The target is the regulatory protein RecX from a Prevotellaceae bacterium.

Target sequence: MRELTEEQALAKAAALCSGSERCSAQILGKLAAWGISPAAAGRIVIRLRSERFVDDSRYCRAFCADKLRYNHWGRIKIRQALRMQGLEEEDIEQGLDSLDSQEYGQILNEVILQKDKTLHEADSYIRRQKLLRHAYSHGFEPELILKRVGDEE

Starting binder: MSEVEKKIEEWLKVFLEEVERAYKTYLEKAKKGDGKEALKEFKATLKMIRMAFKVSVEFLLEKALQ

Computed backbone of the complex, before any changes:
Amino acid sequence: MRELTEEQALAKAAALCSGSERCSAQILGKLAAWGISPAAAGRIVIRLRSERFVDDSRYCRAFCADKLRYNHWGRIKIRQALRMQGLEEEDIEQGLDSLDSQEYGQILNEVILQKDKTLHEADSYIRRQKLLRHAYSHGFEPELILKRVGDEE
Amino acid sequence: MSEVEKKIEEWLKVFLEEVERAYKTYLEKAKKGDGKEALKEFKATLKMIRMAFKVSVEFLLEKALQ
């Protein structure tokens, strides 16, 4: 394959951004895989950001909403996933803060309810612990889970 | 010197040149007017230069392990 010029790589990266929302680190990873030097890659992403093709804050907001609505992830799991992608804490937290609190609570309720329907456990204490573990594995805050499952002896 | 070490050394040299260029751009803009805006732009540019260097080095090292 012939070597991409900086202008050719910019155009290719812009086309990727038009197809789906991407963060700066994702584009830099593509540029590295295409053989683009870090200096050229940095310039390309600066241009993409100046032209609004890339916006890490926007990316985080979209990611948070998508994972909550379609994967039923709570904030803890969403935060971990965004950190693993190399997003900065400021962008991550404003994305999490943009989630609708009523929708968040409703989805947590659905997660608990759907698990409760499928449990084959007669012991109420053990049943409660399985519900707690399940909702926590989705990344919801323990305080919020406890309010919805209630206490058992 | 391994191929990986030679490439990283070249990238480091260029990285330092890019940082210097960004700083000189900052100085020129600060002289013309608003130092606050020039500093904001410098910080953003420097951050991207560092991220690009980091991602490229990580990619190269991960590829070398395969």

All structures and binding effects described here are predictions; none were measured.

Trial 1 makes the mutation V55I in the binder's second helix, where Val55 rests on target Leu28. Predicted binding goes up relative to the starting design. Ile55 keeps Leu28 and also reaches target Ala25, so its extra carbon probably fills more of this nonpolar patch. Elsewhere, binder Glu18 loses its salt bridge to target Arg43. The variant becomes the parent sequence, the best design so far and the base for further mutations.

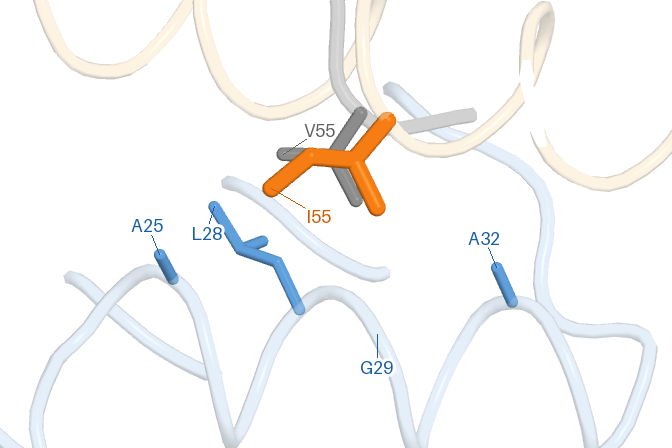
V55I beside target Ala25, Leu28, Gly29 and Ala32, with the old side chain gray, the new one orange and target residues blue. The close-ups each come from a single predicted structure, whose polar contacts are dashed; the discussion ignores those that don't recur across predictions.

Trial 2 tests E18L in the first helix, where binder Glu18 lies against target Ala39. The calculations indicate that it strongly disfavors complex formation. Leu18 still touches Ala39, and binder Met48 trades target Val45 for Ser24. These small shifts hardly explain the result, though a site near target Arg43 may need a polar side chain.

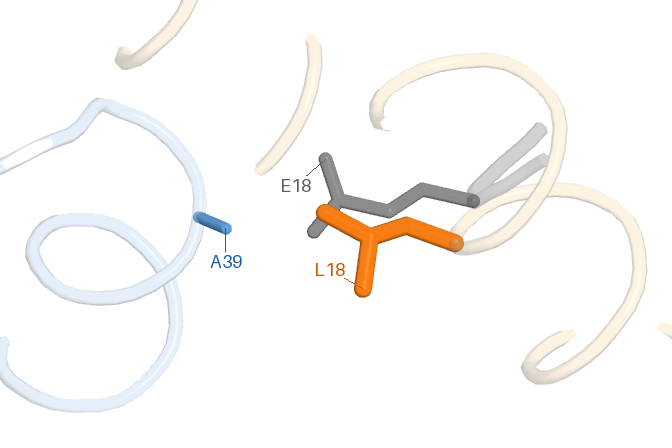
E18L with target Ala39.

Trial 3 combines M51L and F59R. Binder Met51 touches target Ser24, Ala25 and Leu28, and Phe59 covers target Ala32 and Ala33. The variant shows a predicted gain in affinity. Leu51 keeps Ala25 and Leu28, Arg59 lies over both alanines, and the Glu18 salt bridge returns. Arginine may suit this spot by packing with its stem while its charge stays in water, but neither mutation is tested alone. Both enter the parent sequence.

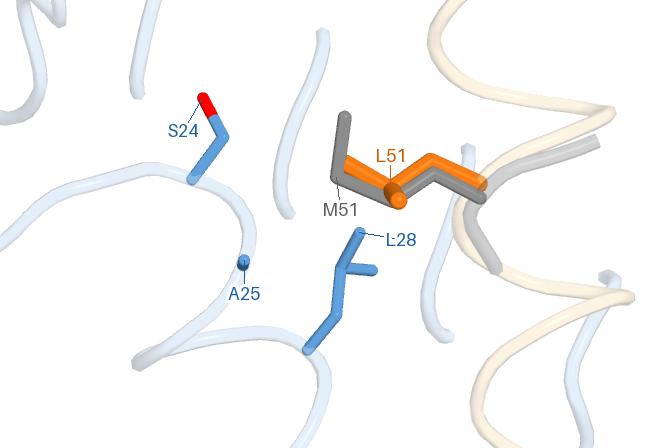
M51L with target Ser24, Ala25 and Leu28.

Trial 4 introduces E18R, A52R, F53E and R59A. Binder Glu18 pairs with target Arg43, Ala52 sits against target Leu28 and Pro38, Phe53 grazes Pro38, and Arg59 covers the alanine pair. The computed outcome is a large decline in binding. The binder docks differently, with Glu53 on target Ile76 and no lasting contact from the other mutated residues. Arg52 is plausibly too big for its site, and Arg18 would face a like charge.

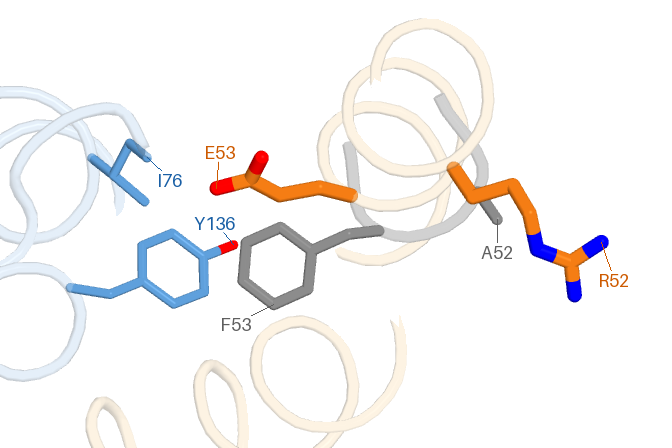
A52R and F53E with target Ile76 and Tyr136, the old binder laid onto the new pose.

Trial 5 makes M48I, where binder Met48 contacts target Ser24, Val45, Ile46 and Arg49. The binder is expected to hold the target about as tightly as the parent sequence does. Ile48 swaps Ser24 for Gly42 and keeps the rest, while binder Arg21 comes near the like charge of target Arg43. Either hydrophobic residue seems to fill the site, and the parent sequence stays.

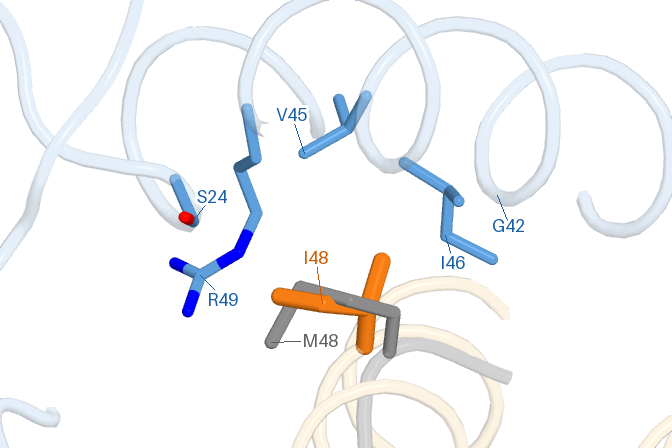
M48I with target Ser24, Gly42, Val45, Ile46 and Arg49.

Trial 6 brings together K47Q, F53M, S56A and R59E. Binder Lys47 rests on target Glu88, Phe53 and Ser56 border target Pro38, and Arg59 lies on target Ala32 and Ala33. Against the parent sequence, the variant is predicted to be a far weaker binder. The model cannot place it reliably, so there are no contacts to read. Removing positive charge near Glu88 may contribute, but the mutations cannot be separated.

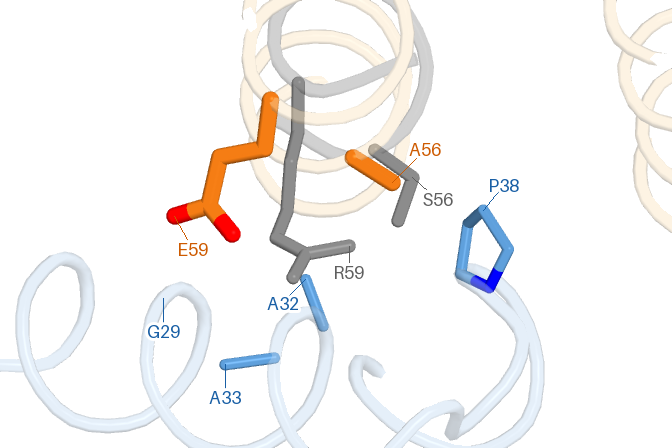
R59E and S56A with target Gly29, Ala32, Ala33 and Pro38.

Trial 7 tests I49L at a second-helix position with no persistent target contact. Predicted binding is essentially flat. Leu49 only brushes target Gly42, probably too lightly to matter, and the mutation is not kept.

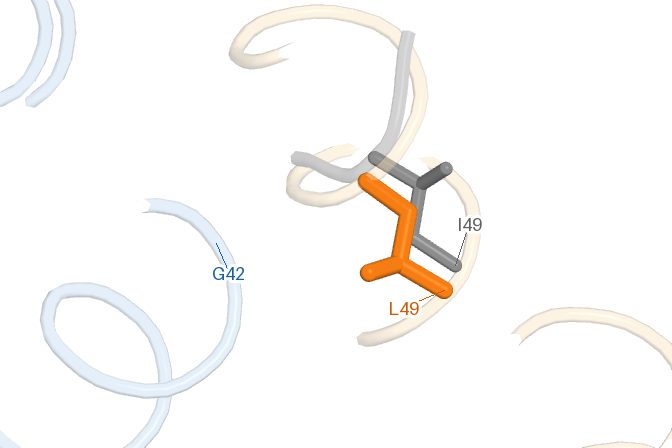
I49L with target Gly42.

Trial 8 pairs V14L with K47Y. Binder Val14 skims target Ala39, and Lys47 lies along target Glu88. In the calculations, the pair disfavors complex formation. Yet Leu14 packs against Ala39, and Tyr47 keeps Glu88 while hydrogen bonding to the backbone of target Gly86. The added contacts may not repay the loss of a positive charge beside an acidic residue, or the approach of binder Arg21 to target Arg43.

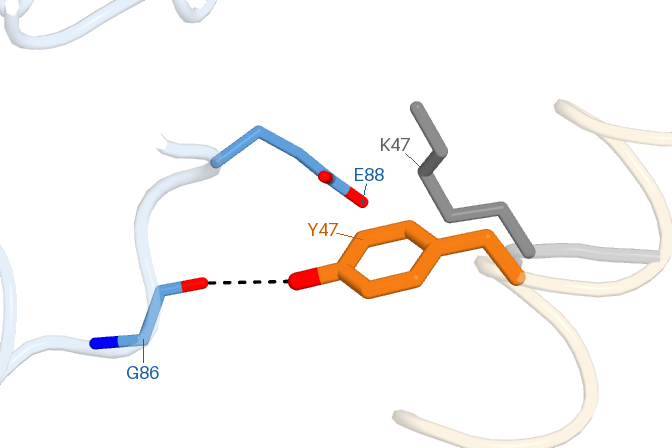
K47Y with target Gly86 and Glu88.

Trial 9 makes R21K in the first helix, where binder Arg21 has no regular partner on the target. Computed affinity shows no real change. Lys21 finds no partner either and carries the same charge, which likely explains the tie. The parent sequence keeps Arg21.

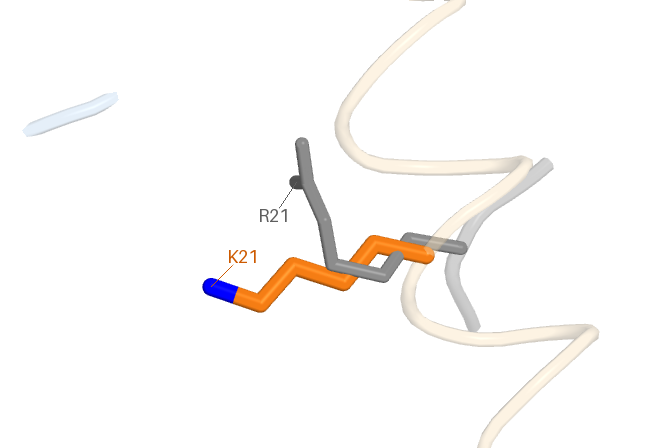
R21K, with no target residue close enough to be drawn.

Trial 10 applies K47N, M48N, L51N and S56T along the second helix. Binder Lys47 meets target Glu88, Met48 the patch around target Val45 and Ile46, Leu51 target Ala25 and Leu28, and Ser56 target Pro38. The result is a steep decline in predicted binding. No dependable pose emerges. Asparagine is short, polar and a poor helix former, so these substitutions probably erode both the hydrophobic face and the helix carrying it.

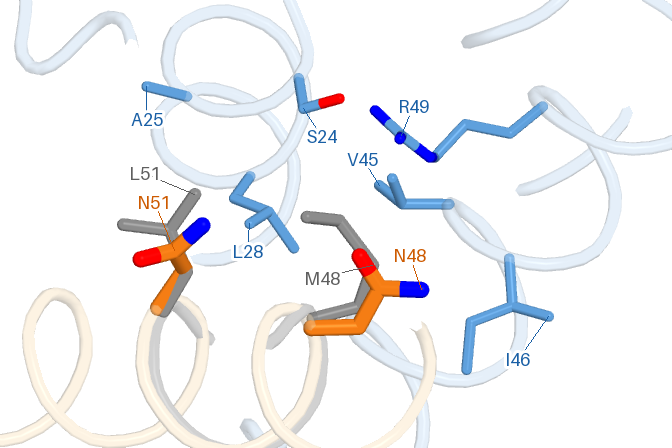
M48N and L51N with target Ser24, Ala25, Leu28, Val45, Ile46 and Arg49, the variant laid onto the earlier design's pose.

Trial 11 tests I55L, where binder Ile55 spans target Ala25 and Leu28. The binder is predicted to bind much less tightly. Leu55 holds Leu28 but loses Ala25. Valine also lacked that contact, so shape may matter as well: isoleucine and valine branch next to the backbone, whereas leucine carries its bulk farther out.

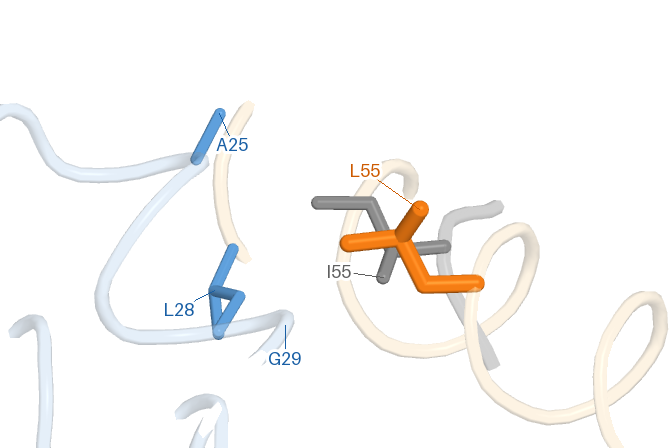
I55L with target Ala25, Leu28 and Gly29.

Trial 12 makes I55S, again replacing the binder side chain on target Ala25 and Leu28. This variant is expected to be far weaker than the parent sequence. It has no trustworthy docked position. A small hydroxyl side chain presumably leaves the nonpolar patch uncovered, suggesting that position 55 is an anchor.

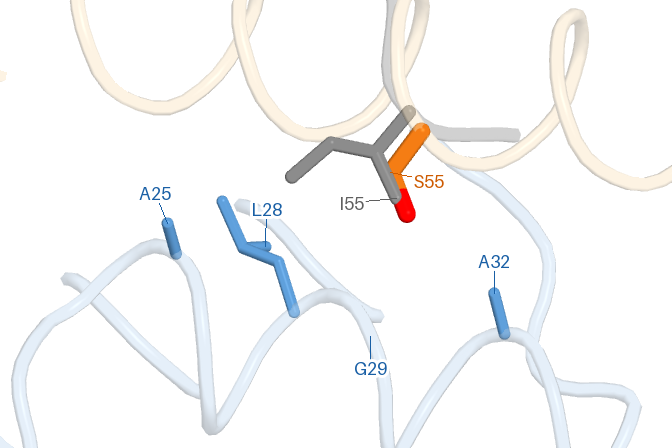
I55S with target Ala25, Leu28, Gly29 and Ala32.

Trial 13 combines V14G, L39F, T45N and M48I. Binder Val14 grazes target Ala39, Leu39 is off the interface, Thr45 touches target Ile46, and Met48 occupies the patch around target Val45. Modelled binding rises. Ile48 adds target Gly42 in place of Ser24, Asn45 keeps Ile46, and Gly14 and Phe39 contribute little or no contact. Binder Ile49 now reaches Ile46, and Glu18 packs against target Arg43, though binder Arg21 also nears that charge. M48I alone was neutral, so the gain may reflect a closer overall fit that involves the other mutations. All four join the parent sequence.

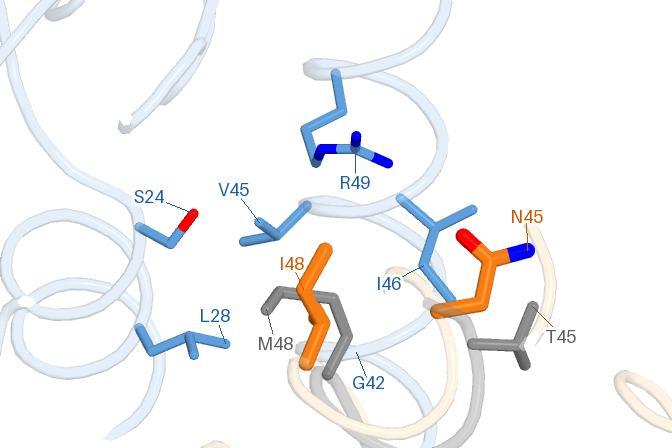
M48I and T45N with target Ser24, Leu28, Gly42, Val45, Ile46 and Arg49.

Trial 14 introduces R21K, N45T, I48A and S56T. Binder Arg21 is near target Arg43, Asn45 touches target Ile46, Ile48 contacts target Gly42, Val45, Ile46 and Arg49, and Ser56 meets target Pro38. The calculations indicate that complex formation is strongly disfavored. Lys21 and Thr45 keep their neighbors and Thr56 adds target Ala32, but Ala48 retains only Ile46, which binder Ile49 no longer reaches. The underfilled site at 48 is the likeliest cause.

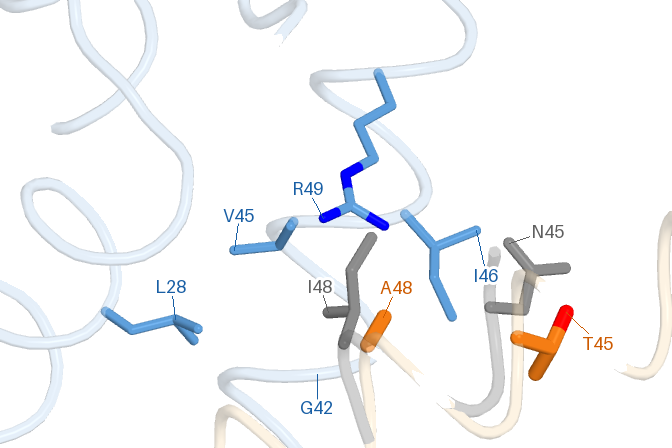
I48A and N45T with target Leu28, Gly42, Val45, Ile46 and Arg49.

Trial 15 makes K47H, I48R, I49L and L51N. Binder Lys47 now forms salt bridges with target Asp56 and Asp91 besides touching Glu88. Binder Ile48 and Ile49 share target Ile46, and Leu51 covers target Ala25 and Leu28. The variant shows a loss in predicted affinity. His47 hydrogen bonds to Glu88 but lacks the salt bridges, Arg48 still packs but sits close to the like charge of target Arg49, and Asn51 only skims target Leu28 and Gly86. Any of these could be costly, while Leu49 keeps Ile46 and adds target Gly42.

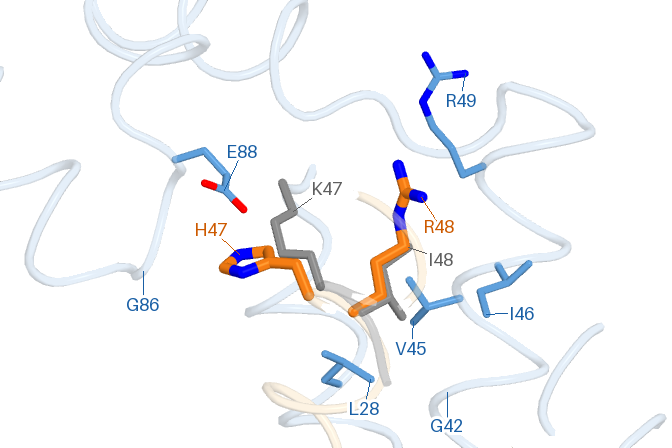
I48R and K47H with target Leu28, Gly42, Val45, Ile46, Arg49, Gly86 and Glu88.

Trial 16 tests G14L, E18Q, I49L and R59Q. Binder Gly14 and Glu18 border target Ala39, Glu18 also pairs with target Arg43, Ile49 touches target Ile46, and Arg59 covers target Ala32 and Ala33. The computed outcome is little change in binding. Leu14 packs against Ala39, and Leu49 keeps Ile46. Gln18 hydrogen bonds to the target backbone at Ala39, as Gln59 does at Gly29 and Ala33, and binder Arg50 pairs with target Glu88. These bonds may offset the lost Arg43 salt bridge. The parent sequence is retained.

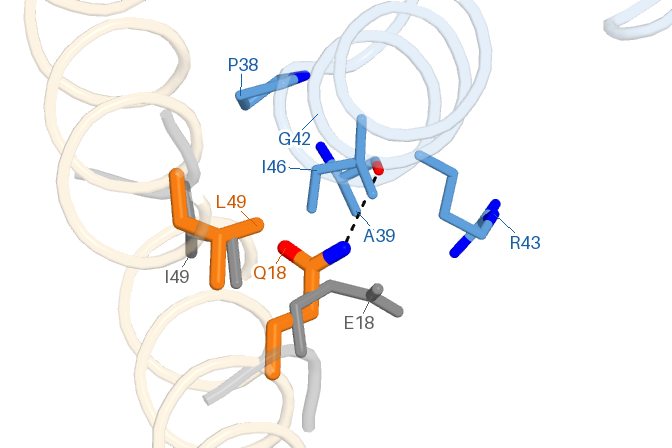
E18Q and I49L with target Pro38, Ala39, Gly42, Arg43 and Ile46.

Trial 17 combines E18D, K47Q, I55L and R59A. Binder Glu18 engages target Ala39 and Arg43, Lys47 the acidic cluster, Ile55 target Ala25 and Leu28, and Arg59 the alanine pair. The binder is expected to hold the target far less tightly. The shorter Asp18 scarcely reaches its partners, Gln47 forms no salt bridges, Leu55 misses Ala25, and Ala59 loses contact. I55L was very damaging alone and could account for much of this.

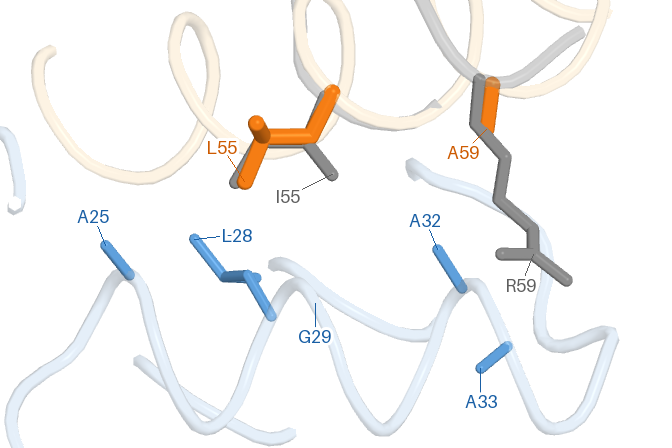
I55L and R59A with target Ala25, Leu28, Gly29, Ala32 and Ala33.

Trial 18 pairs N45I with A52N. Binder Asn45 touches target Ile46, and Ala52 sits against target Leu28 and Pro38. The variant is predicted to be a much weaker binder than the parent sequence. Ile45 keeps Ile46, and Asn52 keeps Leu28 while hydrogen bonding to the Pro38 backbone. Binder Glu41 and Arg50 gain salt bridges to target Arg49 and Glu88, respectively, but Glu18 loses both Ala39 and Arg43. A larger residue at 52 may tilt the binder, though neither mutation is isolated.

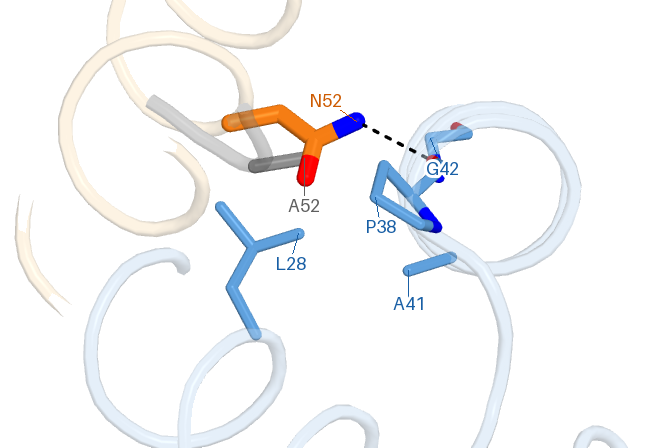
A52N with target Leu28, Pro38, Ala41 and Gly42.

The best design is that of trial 13, carrying V14G, L39F, T45N, M48I, M51L, V55I and F59R. Its interface is modelled with confidence, and it is predicted to bind far better than the starting design.

Final binder: MSEVEKKIEEWLKGFLEEVERAYKTYLEKAKKGDGKEAFKEFKANLKIIRLAFKISVERLLEKALQ

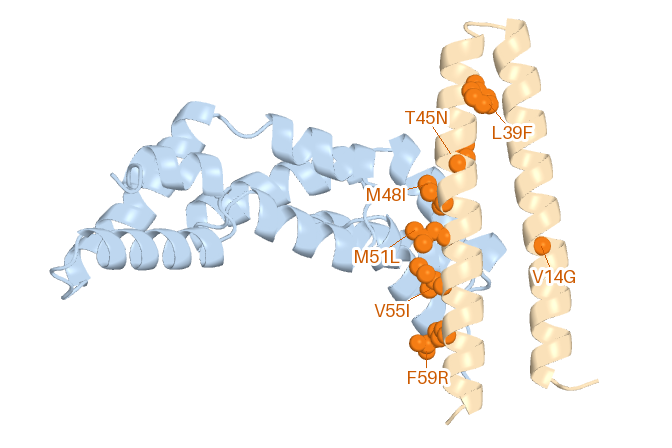
The final complex, with the target pale blue, the binder pale orange and side chains that differ from the start as orange spheres.

On this target, the predictions favor a helix with a closely fitted hydrophobic face. The clearest preference is for isoleucine at binder position 55, over target Ala25 and Leu28; valine does less well, and leucine and serine far worse. Position 48 takes isoleucine or methionine against target Val45, Ile46 and Arg49. Evidence from combined mutations points to leucine at 51 and a small residue such as alanine at 52. Binder Trp11 and Ser56 flank target Pro38, though Trp11 is never varied.

Around this core, the predictions favor polar side chains with enough reach: glutamate at binder position 18 for target Arg43, lysine at 47 for target Asp56, Glu88 and Asp91, and arginine at 59 over target Ala32 and Ala33. Glutamine at 18 and 59 is tolerated in one combination, and conservative swaps at 21 and 49 matter little. The changes to avoid are leucine at 18, small or polar residues at 48, 51 and 55, added bulk at 52, and loss of the charge at 47, bearing in mind that many of these were tested only alongside other mutations.